The target was polyketide cyclase/dehydrase from Amycolatopsis.

Target sequence: MTLTTPGRAETRTISVAAPPARVLEYLADPRHIPEWAPRFATAVDHDHDDIWRVQTEGGPQRVAVRVAADHGVVDVVSADAPNLGLFTRVVPNLTGAELIFSLFFPDGTDPSAVDAQMVVVGEELRAVRDRVESGR

Starting nanobody (VHH), numbered sequentially along the chain: EVQLLESGGGEVQPGGSLRLSCAASGFTFSKSLLSWYRQAPGKQREWVSVITDSGNTYYAESVKGRFTISRDNAKNTLYLQMSSLRAEDTAVYYCAKLRYGKVGNLEAYWGQGTLVTVKP

Folding the sequences together gives this model.
Amino acid sequence: MTLTTPGRAETRTISVAAPPARVLEYLADPRHIPEWAPRFATAVDHDHDDIWRVQTEGGPQRVAVRVAADHGVVDVVSADAPNLGLFTRVVPNLTGAELIFSLFFPDGTDPSAVDAQMVVVGEELRAVRDRVESGR
Amino acid sequence: EVQLLESGGGEVQPGGSLRLSCAASGFTFSKSLLSWYRQAPGKQREWVSVITDSGNTYYAESVKGRFTISRDNAKNTLYLQMSSLRAEDTAVYYCAKLRYGKVGNLEAYWGQGTLVTVKP
């Protein structure tokens, strides 16, 4: 490694009419992933510690689900390459919450595939909002 | 092996219409995210539209209201109905299958493309 160079970063947000703790509680349980990201995950099973197995179209993958609830953090990252994945922050927005999804794309990622993926990310944000706002 | 073959391109007048088709094989079509992309001469490839396995559709702002993506799972065929065509729509149009590769990343498998020319 001769130089440190960031890749392409994409961030999307959505406002949620619920306290931050409710959003965090929902997201922190990886068994909910197929509910809000069904295009990524068809099934999720616990492996050990913070490691979960996710069934995807491209085959099973291991993810680490990293939670720091007192700081609004729920990251779902590759167990083998933890700089890849979904980096989530939940911050207060007055009496509600702002849900923030950030993704980072390695060099060589097709820019137009990133554009299509960010459409799907918008769908995921809306699914989390709808589940949290409607449920308990 | 993923195979995608586009057809239906051609020459049209401004304001005209074309329907592009993409014959697909080598994967479970009905469970796939499918997309259209285009590349104008000398420009980078750009995303045009995506349709999910559940039938939800999304469009780039530049084509919204003019293009319609659809799929026929029985025929393993993806379509793009283009209307109100403009000179800036001139491009090679590519069918693509999208799948998750590494966590958080979609990958695209491309067809060979079909040329659409909108006369100035």

All structures and effects on binding described here were predicted by computation, not measured.

The first mutant changed Arg99 to Gln and Tyr100 to Arg in the nanobody's CDR3. Arg99 had rested against target Glu57, and Tyr100 against target Arg39 and Phe40. It was predicted to bind more weakly than the start and could not be placed reliably. An arginine beside target Arg39 may have been repelled, although neither substitution was isolated.

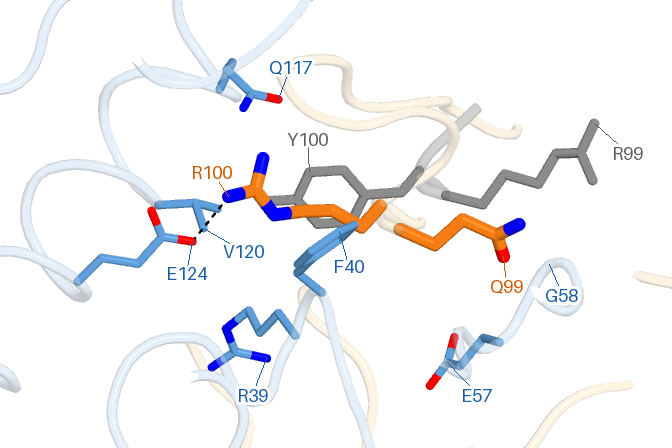
Arg99 to Gln and Tyr100 to Arg near target Arg39, Phe40 and Glu57, with old side chains gray, new ones orange and target residues blue. Each close-up shows one of several predicted models, with close polar atoms joined by dashes; the text counts only contacts that most of the models share.

Ser54 to Trp in CDR2 was paired with Val103 to Tyr in CDR3. Ser54 had hydrogen-bonded to target Arg39, while Val103 lay among target Phe40, Gln61, Val63 and Ser78. Weaker binding was predicted, with no dependable pose. One or both rings may have been too bulky.

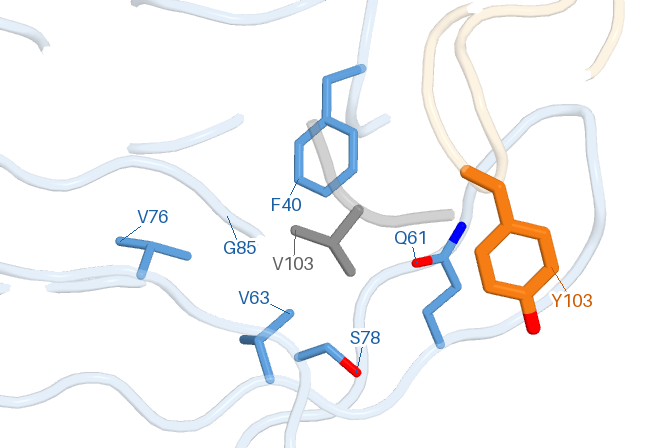
Val103 to Tyr, overlaid on the earlier pose, near target Phe40, Val63 and Ser78.

Gly101 to Thr and Leu106 to His altered two CDR3 residues whose backbones hydrogen-bonded to target Gln61 and Gln117, respectively. Leu106 also touched target Ala116. This mutant was predicted to bind more weakly. Its placement was uncertain, but a branched threonine could have restricted the loop, or histidine could have spoiled a nonpolar contact.

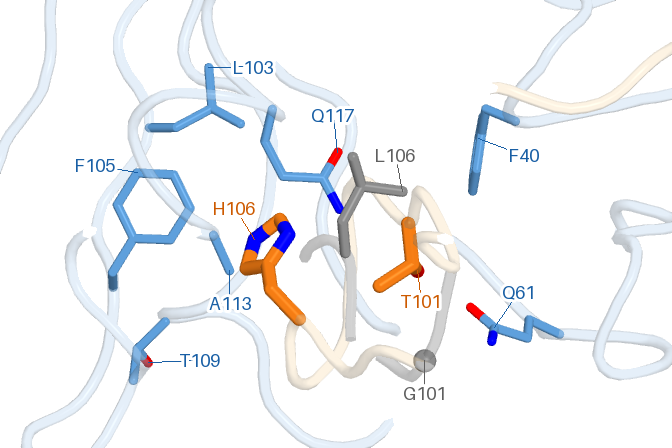
Gly101 to Thr and Leu106 to His near target Gln61, Phe105 and Gln117.

Tyr100 to Asn, made alone, replaced the ring lying against target Arg39 and Phe40. Predicted binding weakened, and no reliable complex emerged. A short amide probably could not supply the broad surface that tyrosine offered to these cationic and aromatic neighbors.

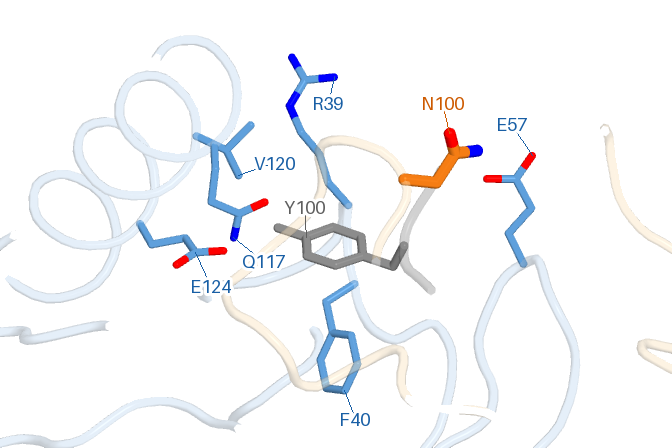
Tyr100 to Asn near target Arg39, Phe40 and Gln117.

Lys102 to Leu and Asn105 to Leu made CDR3 more hydrophobic. Lys102 had grazed target Gln61 and Leu84, and Asn105 had leaned on target Phe105. The pair was predicted to bind more weakly. Without a trustworthy pose, the contacts offered no explanation.

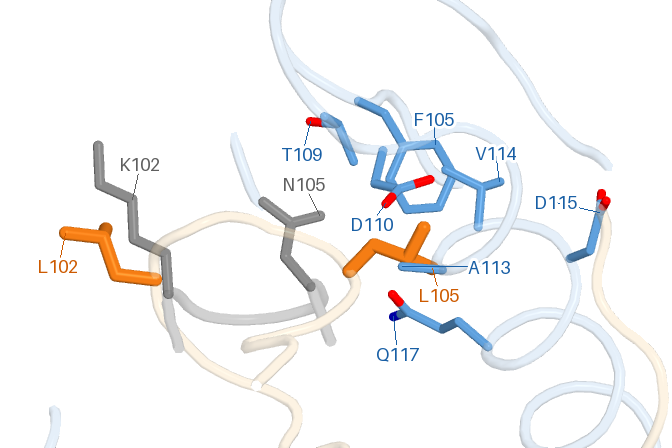
Lys102 to Leu and Asn105 to Leu, overlaid on the earlier pose, near target Phe105 and Gln117.

Lys102 to Asp reversed the charge of that lightly engaged residue, while Leu106 to Ser shortened the side chain against target Ala116 and Gln117. Binding was computed to be weaker, so the start remained the best design so far. The pose was unresolved; lost leucine packing was one possible cause.

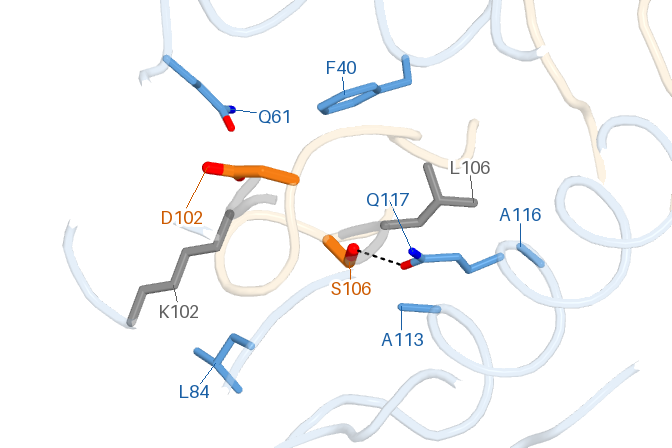
Lys102 to Asp and Leu106 to Ser near target Gln61, Leu84, Ala116 and Gln117.

Gly101 to Lys added a side chain where the backbone bonded to target Gln61. The mutant was predicted to bind more tightly and became the best design so far. That bond persisted, binder Tyr100 gained packing and a hydrogen bond with target Gln117, and binder Val103 reached target Val77, while binder Gly104 lost its bond to Gln117. Since the lysine added no contact itself, it may have acted by shifting the loop.

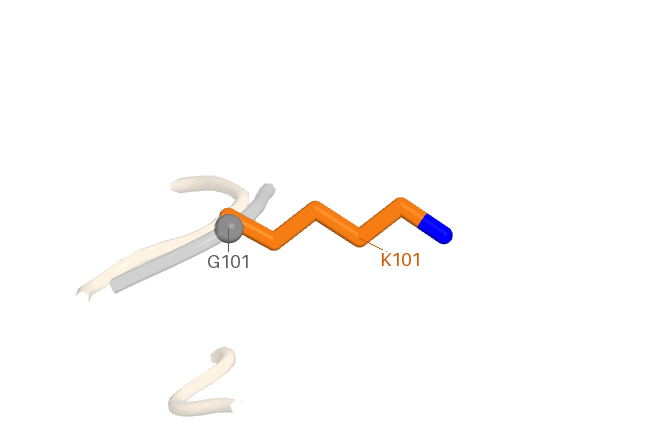
Gly101 to Lys, with no target residue close enough to be drawn.

With Lys101 retained, Ser54 to Asp and Val103 to Ile followed. Ser54 now only brushed target Arg39, and Val103 sat against target Phe40, Val63, Val77, Ser78 and Gly85. Tighter binding was predicted, and both substitutions were carried forward. Asp54 formed a salt bridge with Arg39, while Ile103 reached target Val76 and made a backbone hydrogen bond with Gly85. Charge pairing, fuller packing or both could have been responsible.

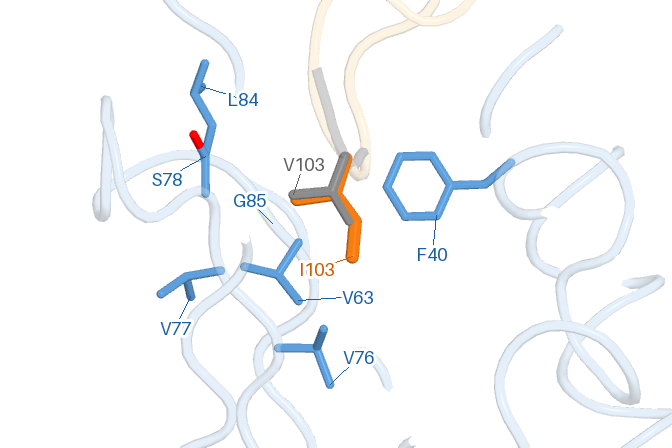
Val103 to Ile among target Phe40, Val76, Val77 and Gly85.

Asn105 to Gly removed the side chain of a residue whose backbone bonded to target Gln117. This mutant was predicted to bind far more weakly than the best design so far and had no credible pose. Glycine could in principle make the same bond, so added loop flexibility was a plausible cause.

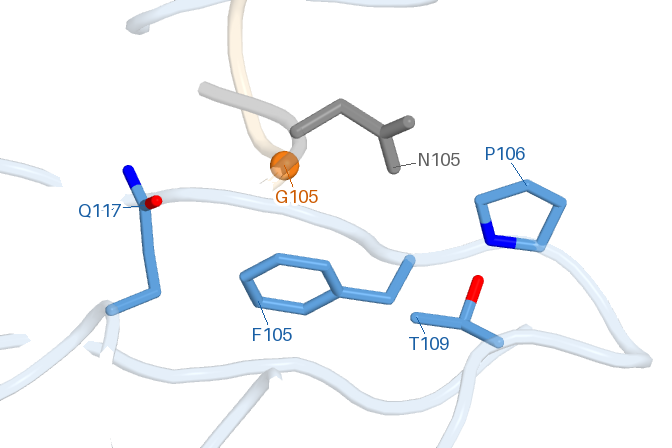
Asn105 to Gly near target Phe105, Pro106 and Gln117.

Ser32 to Tyr in CDR1 accompanied Asn56 to Tyr in CDR2. Ser32 had skimmed target Glu57, and Asn56 had hydrogen-bonded to target Glu123. The prediction was for weaker binding. Tyr32 remained marginal and Tyr56 found no steady partner. Binder Leu33 and Leu98 gained packing, but binder Arg99 lost its contact with Glu57. Losing the bond to Glu123 may have contributed to the decline.

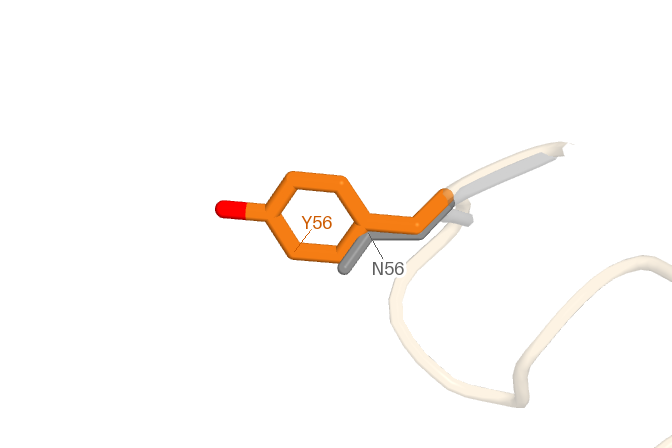
Asn56 to Tyr, with the old binder overlaid on the new pose and no target residue close enough to be drawn.

Thr52 to Lys in CDR2 was combined with Gly104 to Pro in CDR3. Thr52 had contacted target Arg39, and Gly104 lay just within reach of target Leu103, Phe105 and Gln117. Much weaker binding was predicted, and the nanobody could not be positioned with confidence. Lysine may have repelled Arg39, or proline may have forbidden a backbone shape open to glycine.

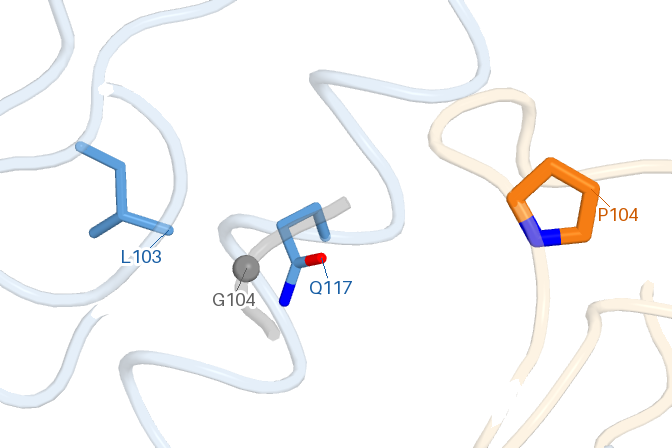
Gly104 to Pro, overlaid on the earlier pose, near target Leu103 and Gln117.

Lys102 to Glu came with Asn105 to Gln. In the best design so far, Lys102 formed a salt bridge with target Asp80 and touched target Leu84, while Asn105 made its backbone bond to target Gln117. The mutant was predicted to bind more tightly, and both substitutions were kept. Glu102 hydrogen-bonded to target Ser78. Gln105 preserved the Gln117 bond, packed against target Phe105 and bonded to the backbone of target Phe104. Glutamine's longer reach may have helped, though it was not tested alone.

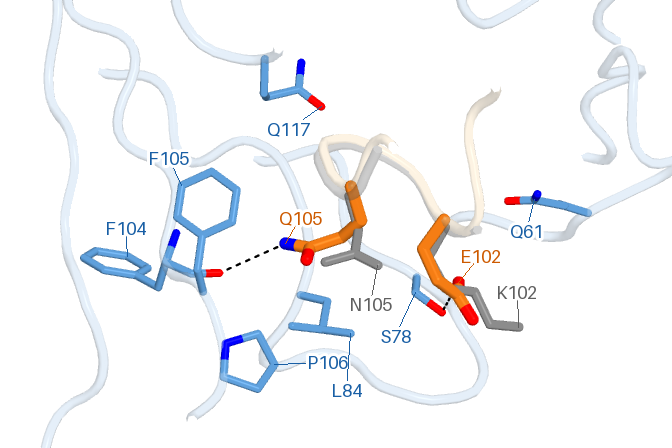
Lys102 to Glu and Asn105 to Gln near target Ser78, Phe104, Phe105 and Gln117.

Ile103 to Lys placed a charge in the pocket lined by target Phe40, Val63, Val76, Val77, Ser78 and Gly85. Modelled binding was weaker. Lys103 kept Phe40, touched target Leu86 and formed a salt bridge with target Glu124, which apparently did not repay the lost packing and the cost of burying a charge.

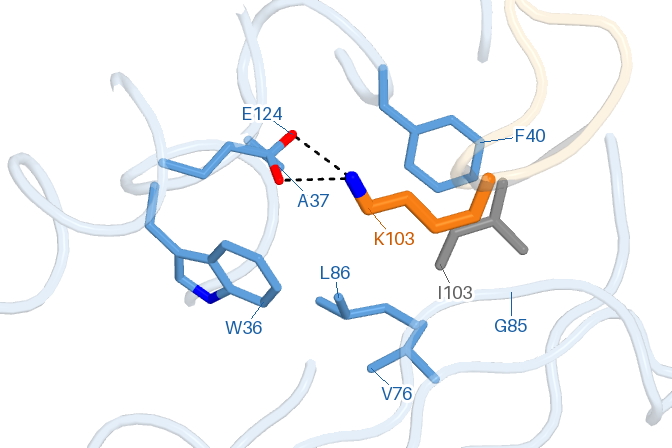
Ile103 to Lys near target Phe40, Leu86 and Glu124.

Tyr100 to Thr and Ile103 to Val shrank two side chains. Tyr100 had covered target Arg39, Phe40 and Gln117 and hydrogen-bonded to Gln117 and Glu124, while Ile103 filled its pocket. This mutant was predicted to bind far more weakly. Thr100 retained only Phe40 and Val103 fell short of target Val76, although binder Leu106 gained contact with target Ala116. A cost from losing the ring would fit the earlier asparagine result, but both substitutions could have mattered.

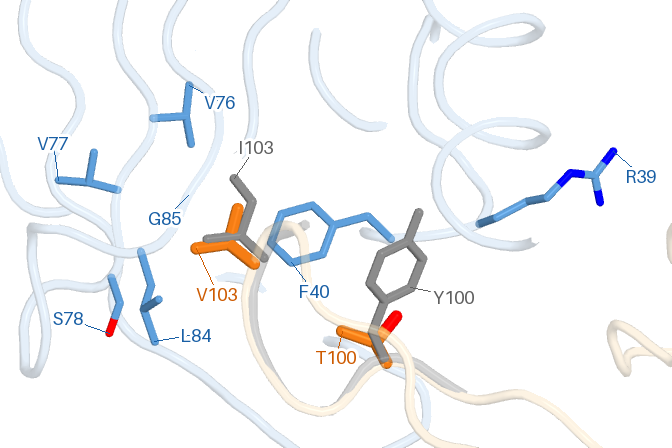
Tyr100 to Thr and Ile103 to Val near target Arg39, Phe40 and Val76.

Val50 to Leu in CDR2 was joined by Glu102 to Lys, which restored the starting residue. Val50 had touched target Val119, and Glu102 had bonded to target Ser78. Far tighter binding was predicted, making this the best design so far. Leu50 only grazed target Ala116 and Val120, Lys102 rested on target Ala81, and binder Gln105 gained contact with target Leu84. These modest changes did not explain so large a gain.

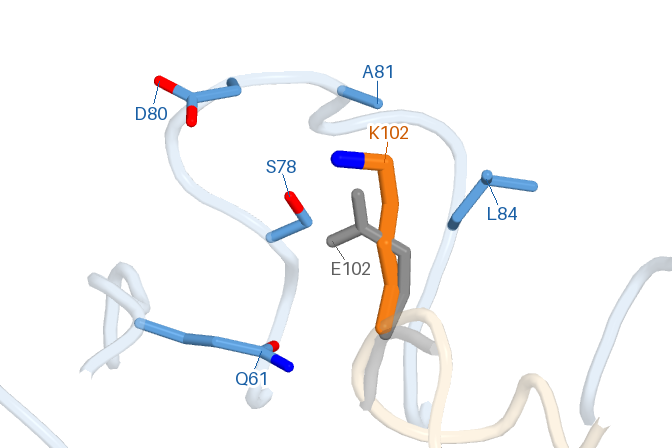
Glu102 to Lys near target Ser78, Asp80 and Ala81.

Ile103 to Met put an unbranched chain where isoleucine met target Phe40, Val63, Val76, Val77, Ser78 and Gly85. The mutant was predicted to bind more weakly. Met103 reached target Trp36 and Leu86 but left Val63, Val77 and Ser78, and binder Tyr37 lost its bond to the backbone of target Ser112. The pocket seemed better matched to isoleucine's compact, branched shape.

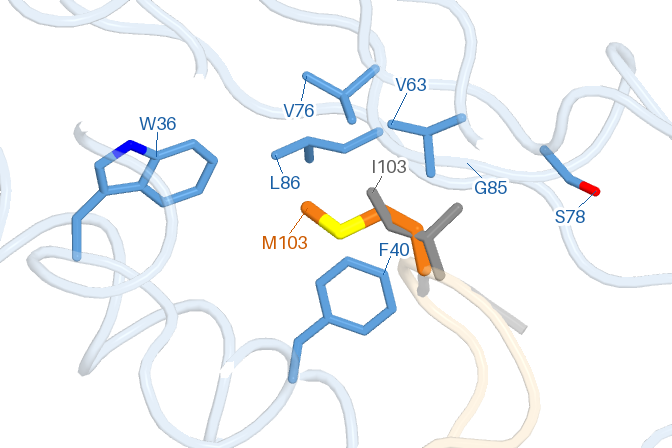
Ile103 to Met among target Trp36, Phe40, Val76 and Leu86.

The best design overall carried Val50 to Leu, Ser54 to Asp, Gly101 to Lys, Val103 to Ile and Asn105 to Gln. It was predicted to bind far more tightly than the start, with a confidently modelled interface.

Final sequence: EVQLLESGGGEVQPGGSLRLSCAASGFTFSKSLLSWYRQAPGKQREWVSLITDDGNTYYAESVKGRFTISRDNAKNTLYLQMSSLRAEDTAVYYCAKLRYKKIGQLEAYWGQGTLVTVKP

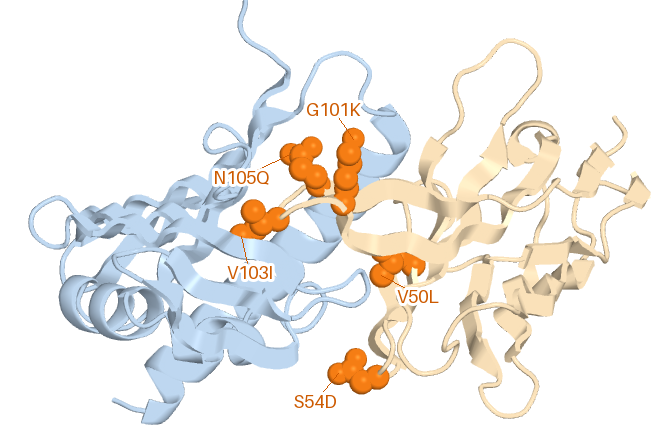
The final complex, with the target pale blue, the binder pale orange and side chains that differ from the start as orange spheres.

The predictions favored a binder anchored through CDR3, with tyrosine at 100 against target Arg39, Phe40 and Gln117, and isoleucine at 103 in the largely nonpolar pocket around target Phe40, Val63 and Val76. Glutamine at 105 reached target Phe104 and Phe105, and both it and binder Leu106 held target Gln117 through their backbones. Lysine was preferred to glycine at 101, and binder Leu50 and Lys102 were favored as a pair.

Around this core, binder Asp53 and Asp54 paired with target Arg39, binder Lys97 with target Glu57, and binder Asn56 and Tyr58 hydrogen-bonded to target Glu123. Framework Tyr37, Arg45 and Trp47 met target Ser112, Asp110 and Val119, respectively.

Single substitutions were predicted to weaken binding when they put a small polar residue at 100, a long unbranched or charged one at 103, or glycine at 105. Paired substitutions argued less directly against a positive charge near target Arg39, aromatic residues at binder positions 54, 56 or 103, proline at 104, and polar replacements for binder Leu106.